# Reading an antibody interface with a T6SS immunity protein

The target is a type VI secretion system (T6SS) amidase immunity protein from Flavobacteriales: MGIKMISTALCVFFSTIITAQTESVILKKYALHKCLSDNYKSADPSFISHDYSASYMFQIKNADYNKLNLLDKHIEETTSDYYKMGITENLEDSKANYIFWHCMDFYESKELNNYIRKLIGVTTKKKTSKK

The starting binder is an antibody Fv: VH: QVQLVQSGAEVKKPGSSVKVSCKASGGTSTSYYIHWVRQAPGQGLEWIGRINPSSGKTNYNQKFKGRATITADKSTSTAYMELSSLRSEDTAVYYCARTKSPYSLALHYWGQGTLVTVSS VL: QIQLTQSPSSLSASVGDRVTITCSASSSVGVVYWYQQKPGKAPKAWIYYTDDLESGVPSRFSGSGSGTDYTLTISSLQPEDFATYYCQQGDGFPGTFGGGTKVEIK

Computed backbone of the complex, before any changes:
Amino acid sequence: MGIKMISTALCVFFSTIITAQTESVILKKYALHKCLSDNYKSADPSFISHDYSASYMFQIKNADYNKLNLLDKHIEETTSDYYKMGITENLEDSKANYIFWHCMDFYESKELNNYIRKLIGVTTKKKTSKK
Amino acid sequence: QVQLVQSGAEVKKPGSSVKVSCKASGGTSTSYYIHWVRQAPGQGLEWIGRINPSSGKTNYNQKFKGRATITADKSTSTAYMELSSLRSEDTAVYYCARTKSPYSLALHYWGQGTLVTVSS
Amino acid sequence: QIQLTQSPSSLSASVGDRVTITCSASSSVGVVYWYQQKPGKAPKAWIYYTDDLESGVPSRFSGSGSGTDYTLTISSLQPEDFATYYCQQGDGFPGTFGGGTKVEIK
Repeated sequence: MGIKMISTALCVFFSTIITAQTESVILKKYALHKCLSDNYKSADPSFISHDYSASYMFQIKNADYNKLNLLDKHIEETTSDYYKMGITENLEDSKANYIFWHCMDFYESKELNNYIRKLIGVTTKKKTSKK
Repeated sequence: QVQLVQSGAEVKKPGSSVKVSCKASGGTSTSYYIHWVRQAPGQGLEWIGRINPSSGKTNYNQKFKGRATITADKSTSTAYMELSSLRSEDTAVYYCARTKSPYSLALHYWGQGTLVTVSS
Repeated sequence: QIQLTQSPSSLSASVGDRVTITCSASSSVGVVYWYQQKPGKAPKAWIYYTDDLESGVPSRFSGSGSGTDYTLTISSLQPEDFATYYCQQGDGFPGTFGGGTKVEIK
């Protein structure tokens, strides 16, 4: 009796925590892949054409499609020109780019983290009398 | 210290064009978007468009597409906004603005504004 | 294009009053930005990402909201808070602004 009840409660707790962390992590990985994919389409399509990381979206099946559309717009507005950014004139490669560097900076940014957290409604709330 | 300095006030006739400049200094990076926002007298803010001087990438508010042209000169750290086929309702203060971070859309640095008056 | 409606368009309040300004989007947005503008001056970035105060912004200012409904609150209005406040949607193109809320001190 008690062992079954304890096991059930722990499973529910564990599943809830993993789901919340997984959604945030999945959306950040999605944003990184979209940054890379959209920019490499302009610079070197063969590099990214067989990467199916976006299909892992099934891990975020609870994500609101409206929120996903908002995230897509944010990524495009922020990253759409990364394939052309940086100084390449002292390189002999006419297709030189710094896409990986810029997209990793975007992935690691506080701005992306804050946007995703607010988009999915995950906030740290304190009970306080001084608001 | 990033500063955005705009060209001086202009008086124009309907049907003509205006080109406003925005020189960035103190920040040294050309990889940040320069935005253009206008404000008609007694009215709110209206986003026109933006350019990244490093990439040449532009985006426009659909309302101004076909009339507004935003360009940049990397060597002088100067962005330009040209508005053609001017009408009296284009009378406004035109601002350039820049973000604080390349990962933000919030406009932190603003030019002093350029008054463009369109009168017949 | 997402339209942002600010309410009220203007208000008068006394020093020390609590002031609340709303920004309503025609469809869901992820975050908004807030700007303060004083007469004859360029706007100033005031609040980022709905609730993150810009450096130097007094703690009497706060932002909140999600989806279509966002607010800026001044807990105890001060004489220097006389200005027009604009929201801007921060998710995509075009980065549209609300119509503004003019705050006047009685």

Binder residues are marked HC (heavy chain) or LC (light chain) and numbered sequentially along each chain. All structures and binding outcomes here are computational estimates, and none has been measured.

The site is mostly helical. At the start, HC Y33, N52 and S55 hydrogen bond to target D81, while CDR-H3 lies against target F106, E111 and their neighbours. The light chain meets target Y115 and K118, and both chains touch target E77. Each step makes two replacements in the running best, initially the starting binder.

## CDR-H2 and its partners in CDR-L1 and CDR-H3

Q: What happens with HC N52M in CDR-H2 and LC V31Y in CDR-L1?

A: Predicted affinity is much lower, and the start remains the running best. HC N52 hydrogen bonds to target D81, which methionine cannot mimic, and tyrosine may be too bulky where LC V31 meets target Y115 and K118. The variant has no reliable pose, so both explanations are inferences.

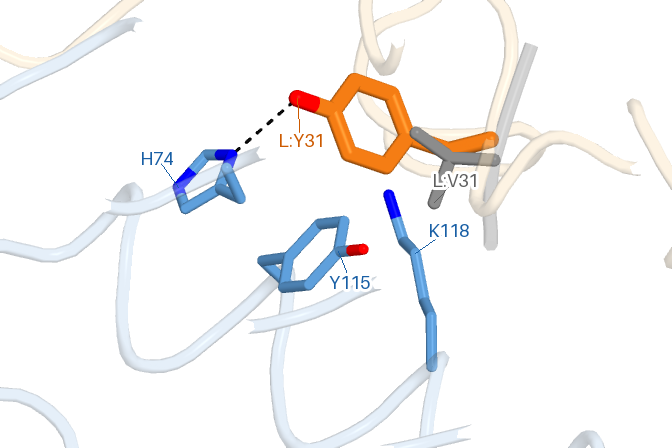
LC V31Y near target H74, Y115 and K118, with the old side chain gray, the new one orange and target residues blue. Each close-up shows one of several predicted models, with close polar atoms joined by dashes; some don't hold up in repeat predictions, and the text doesn't count them.

Q: How do HC R50K and LC V31F fare in the same loops?

A: This is a poorer predicted binder and is set aside. Its placement is uncertain, but lysine may miss the hydrogen bond from HC R50 to the target E77 backbone, and another aromatic ring may crowd the space of LC V31.

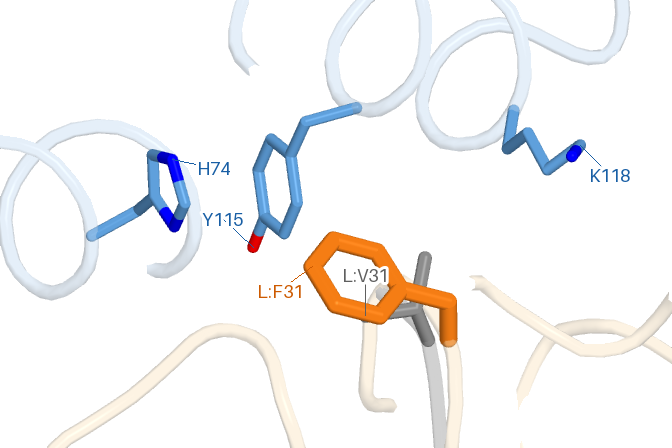
LC V31F, overlaid on the earlier pose, with target H74, Y115 and K118.

Q: What about HC S55E in CDR-H2 with HC L105N in CDR-H3?

A: Predicted binding is greatly reduced, so neither is kept. HC S55 hydrogen bonds to target D81, and HC L105 rests against target E77. Glutamate could repel the nearby aspartate and asparagine could pack less well, though there is no dependable pose to check.

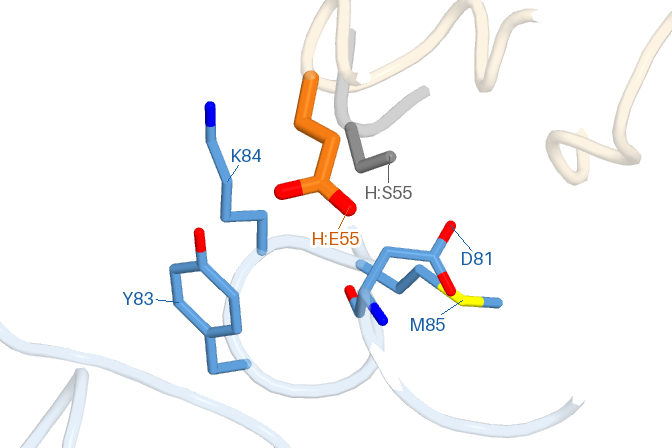
HC S55E, overlaid on the earlier pose, with target D81, Y83, K84 and M85.

## CDR-L1, CDR-L3 and CDR-H3

Q: What do LC S28M in CDR-L1 and LC F93Y in CDR-L3 do?

A: Predicted affinity is higher, making this the running best. Serine only grazes target L70, whereas the longer, nonpolar methionine packs against it. Tyrosine stays on target E77 and adds a hydrogen bond to its backbone. Either could account for the gain, which comes despite HC Y103 losing contact with target T78.

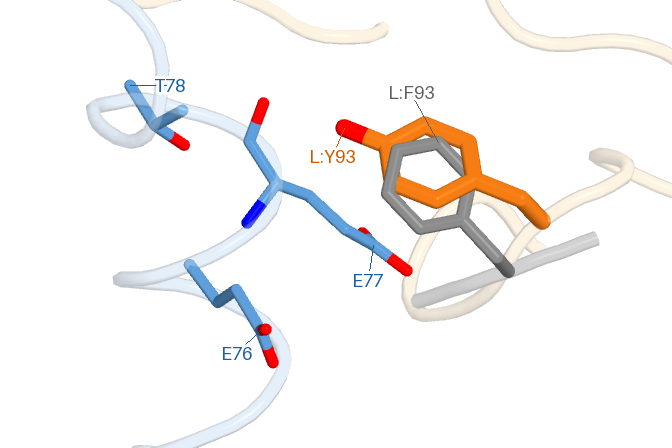
LC F93Y beside target E76, E77 and T78.

Q: How does the design respond to HC K100E in CDR-H3 with LC M28S?

A: It is expected to be a much weaker binder, and the step is dropped. Serine presumably gives up the packing on target L70. HC K100 has no stable target contact and the variant cannot be placed reliably, so contacts do not reveal what the charge reversal contributes.

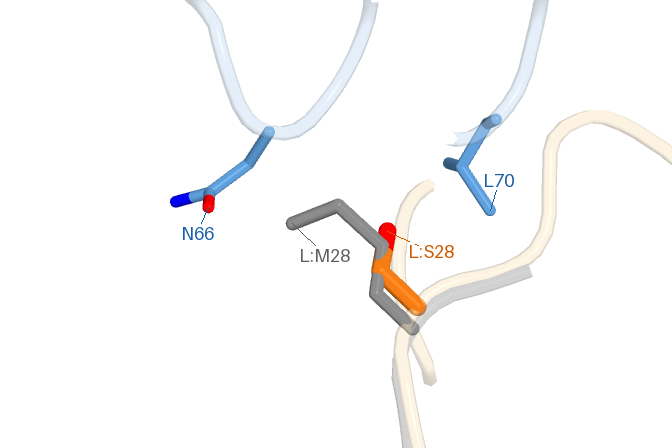
LC M28S, overlaid on the earlier pose, with target N66 and L70.

Q: What follows from HC S101W in CDR-H3 and LC V29Y in CDR-L1?

A: The pair is predicted to be severely damaging and is discarded. HC S101 hydrogen bonds to target E111, while LC V29 only brushes target L70. No trustworthy pose emerges; the large rings may break that bond or distort their loops.

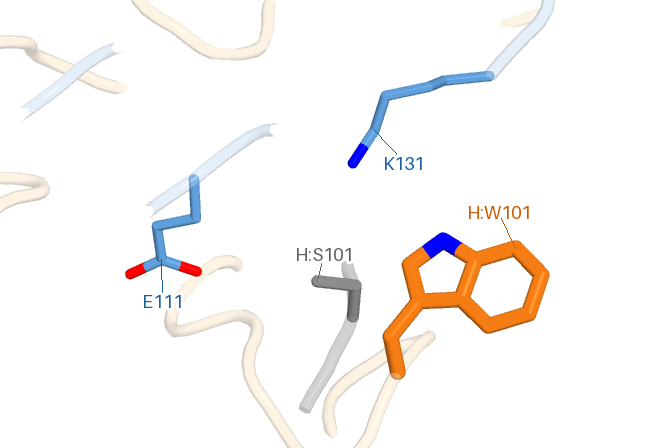
HC S101W with target E111 and K131.

Q: Within CDR-L3, what is the effect of LC G90W and LC Y93F?

A: Predicted binding is essentially unchanged, and the running best stays. Tryptophan packs against target E77, which glycine hardly reaches, while phenylalanine loses tyrosine's hydrogen bond and most of its contact there. The two effects may offset each other.

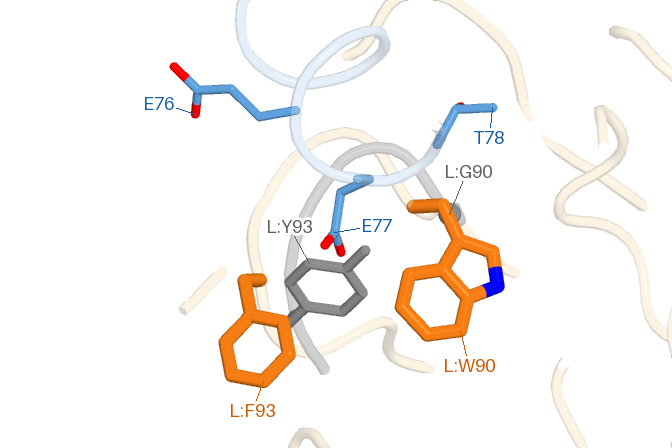
LC Y93F and LC G90W beside target E76, E77 and T78.

Q: And if LC Y93F comes with LC G30V in CDR-L1?

A: The result is a better predicted binder, and both replacements carry forward. Where glycine makes only glancing contact, valine nestles against target L70, Y115, K118 and L119. LC F93 still lies on target E77 and bonds to it through its own backbone, while LC D52 loses its salt bridge to target K118. Filling a largely hydrophobic patch is the likeliest benefit, though this step does not isolate it.

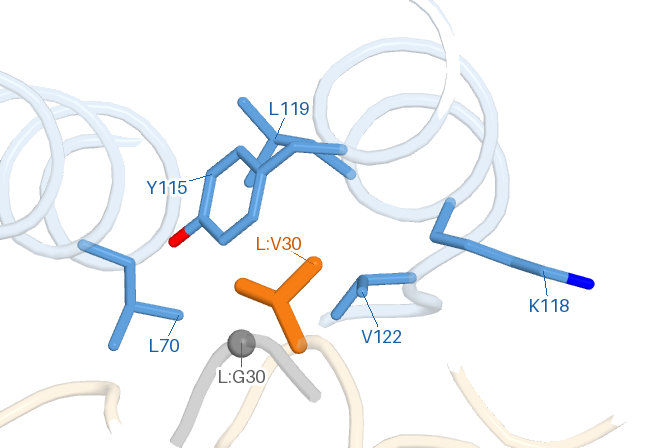
LC G30V among target L70, Y115, K118, L119 and V122.

## Around target D81 and L70

Q: How do HC S54V in CDR-H2 and HC S101H in CDR-H3 compare with the running best?

A: Predicted affinity is lower, so both are left behind. Valine, like serine, only skims target K84 and M85. Histidine loses the hydrogen bond to target E111, and although HC S104 picks one up, HC Y103 no longer packs against target D105 and F106. This suggests that the larger residue unsettles CDR-H3.

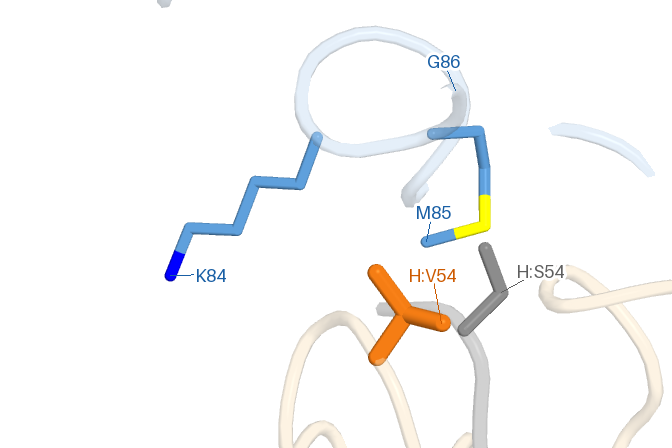
HC S54V near target K84, M85 and G86.

Q: What comes of HC R50N in CDR-H2 with LC V30M in CDR-L1?

A: This is a much poorer predicted binder and is not kept. Asparagine, apparently too short, loses arginine's bond to the target E77 backbone. Methionine retains valine's contacts and adds target K67, but LC D91 trades its hydrogen bond to target Y115 for a backbone-mediated one to target H74. Either lost bond could outweigh the added contacts.

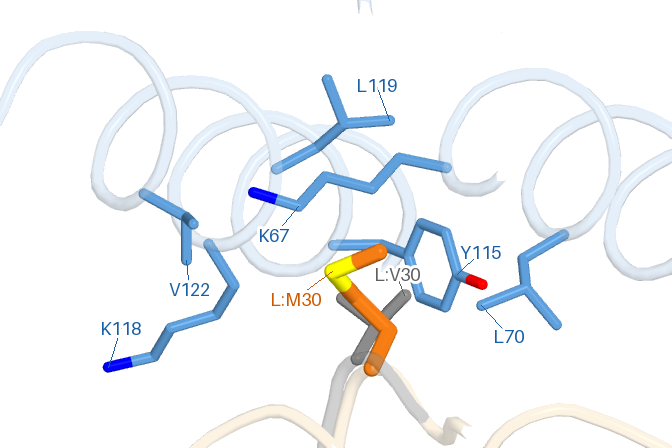
LC V30M among target K67, L70, Y115, K118, L119 and V122.

Q: In those same loops, what about HC K57S and LC M28L?

A: Predicted binding is improved, and this becomes the running best. Serine stays against target D81 but lacks lysine's hydrogen bond to target S80. Methionine by now touches target L70, V122 and T124, and leucine keeps the latter two. The contacts do not explain the gain, although less flexible side chains may cost less to hold in place.

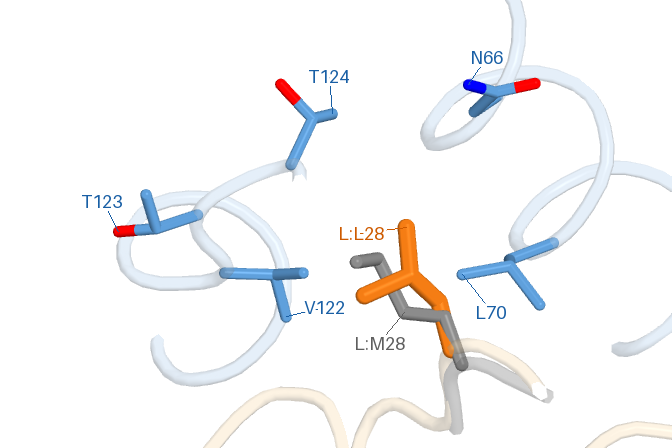
LC M28L with target N66, L70, V122, T123 and T124.

Q: Where do HC Y33L in CDR-H1 and HC S54N in CDR-H2 lead?

A: The variant is expected to be a weaker binder and is dropped. Leucine loses tyrosine's hydrogen bond and packing with target D81, and the LC G92 backbone releases target E77. Asparagine gains contact with target M85 and a bond to the target G86 backbone, seemingly too little to compensate.

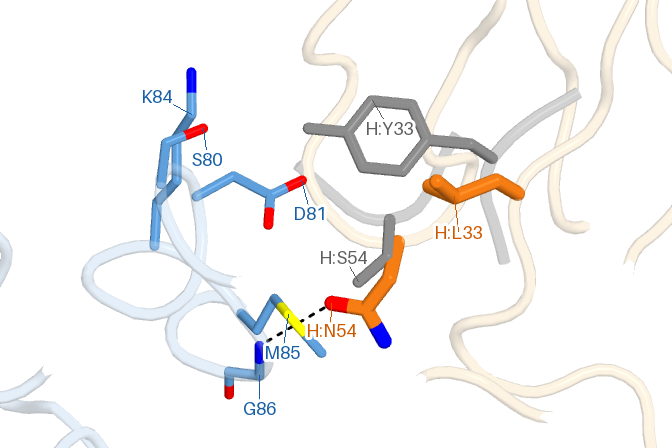
HC S54N and HC Y33L with target S80, D81, K84, M85 and G86.

Q: What happens when HC S54Y is paired with LC P94V in CDR-L3?

A: The pair is predicted to be tolerated, with no clear gain, so the running best holds. Tyrosine lies against target M85 and G86 and bonds to the latter's backbone. LC position 94 makes no lasting contact either way, while LC V31 gains packing on target Y115. Extra contacts evidently need not raise predicted affinity.

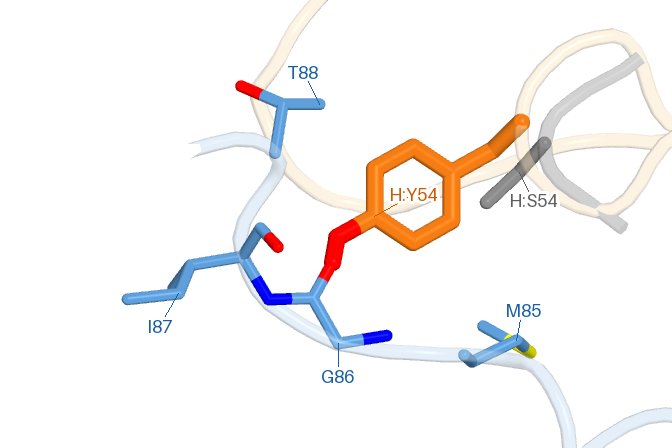
HC S54Y beside target M85, G86, I87 and T88.

Q: How do HC N52W in CDR-H2 and HC S101P in CDR-H3 fare?

A: Predicted affinity is far lower, and neither carries forward. Tryptophan rests on target M85 instead of bonding to target D81, which also loses its bond from HC S55 and its packing with HC S55 and Y33. Proline lacks serine's hydroxyl for target E111, though the HC S104 backbone bonds there instead. Disturbing two polar anchors at once probably explains the size of the drop.

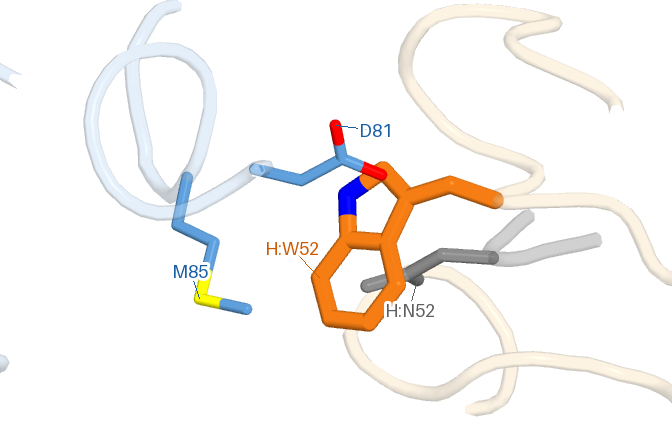
HC N52W with target D81 and M85.

## CDR-L1 and the target's C-terminal region

Q: What is the effect of HC I34M in CDR-H1 with LC L28S?

A: Predicted binding is reduced, leaving the running best in place. Serine gives up leucine's packing on target V122 and T124 and only grazes target L70. HC position 34 has no steady contact before or after, although HC Y33 loses packing on target D81 and HC Y103 gains a bond to target D105.

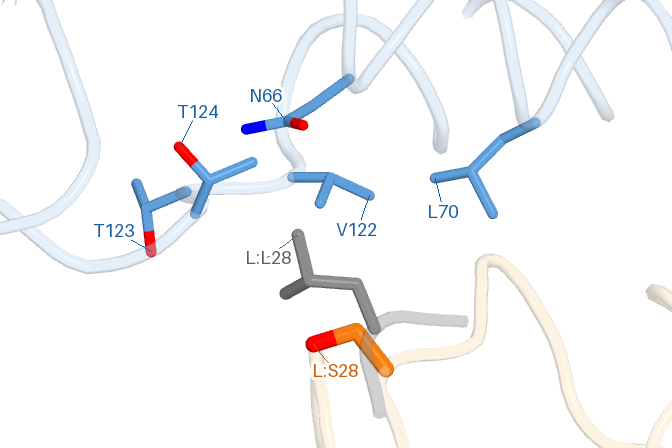
LC L28S with target N66, L70, V122, T123 and T124.

Q: What if LC L28S comes with HC H108A in CDR-H3 instead?

A: This too is a poorer predicted binder and is set aside. Neither residue at HC position 108 engages the target consistently. HC Y103 again bonds to target D105, and the packing on target V122 and T124 again disappears. Similar results with different partners point to the loss of LC L28 as the shared cause.

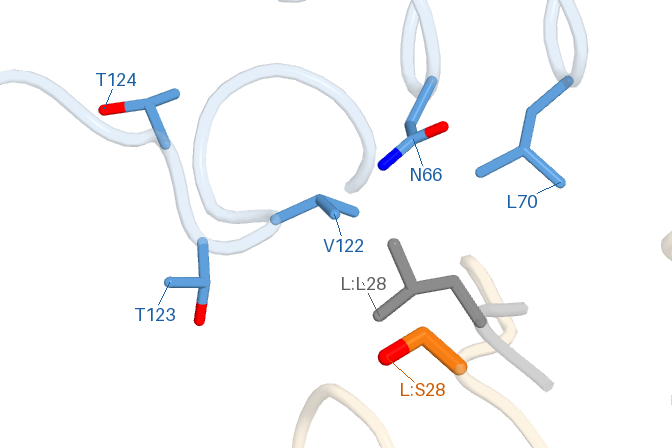
LC L28S near target N66, L70 and V122 to T124.

Q: What do HC Y103F in CDR-H3 and LC Y49N in CDR-L2 do?

A: Predicted affinity is about the same, and the running best is retained. Phenylalanine preserves the packing against target D105, F106, S109 and E111, suggesting that the ring matters more than the hydroxyl. Asparagine gives up the packing of LC Y49 on target E111 and N114 and only brushes target N114 and K118, at little apparent cost.

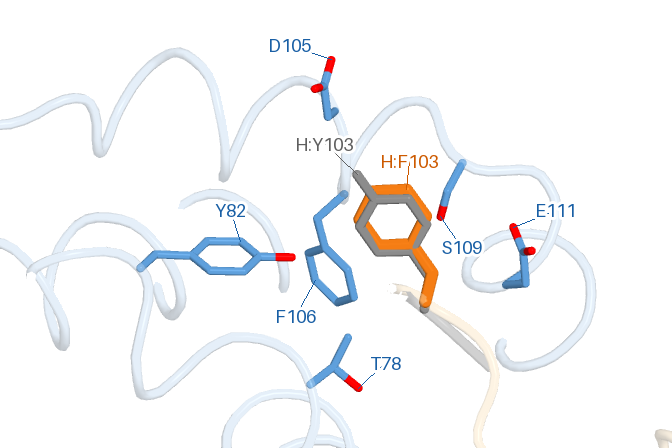
HC Y103F among target T78, Y82, D105, F106, S109 and E111.

## The whole interface

The overall best design carries HC K57S, LC S28L and LC G30V relative to the start. It has a confidently modelled interface and is expected to be a much stronger binder than the starting Fv.

Its sequence is: VH: QVQLVQSGAEVKKPGSSVKVSCKASGGTSTSYYIHWVRQAPGQGLEWIGRINPSSGSTNYNQKFKGRATITADKSTSTAYMELSSLRSEDTAVYYCARTKSPYSLALHYWGQGTLVTVSS VL: QIQLTQSPSSLSASVGDRVTITCSASSLVVVVYWYQQKPGKAPKAWIYYTDDLESGVPSRFSGSGSGTDYTLTISSLQPEDFATYYCQQGDGFPGTFGGGTKVEIK

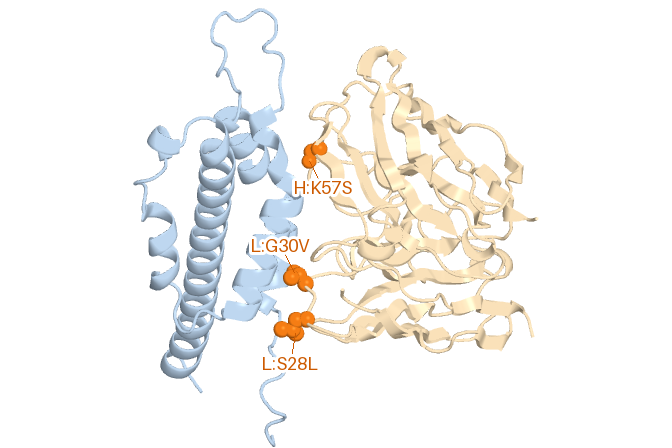
The final complex, with the target pale blue, the binder pale orange and side chains that differ from the start as orange spheres.

What does this target want? On the light chain, the predictions favor moderately sized hydrophobic residues: LC V30 in the patch formed by target L70, Y115, K118 and L119, and LC L28 against target V122 and T124. Beside them, the best design keeps compact LC V31, the LC D51 salt bridge to target K118 and the LC D91 hydrogen bond to target Y115.

On the heavy chain, they favor well-placed hydrogen bond donors: HC Y33, N52 and S55 around target D81, long HC R50 reaching the target E77 backbone, and small HC S101 at target E111. Serine suits HC position 57, and either tyrosine or phenylalanine appears to serve at HC position 103.

Because replacements come in pairs, individual blame remains an inference. Still, the predictions argue against removing those donors, placing an acid beside target D81, putting rings at LC position 31 or HC position 101, or shrinking LC L28 to serine.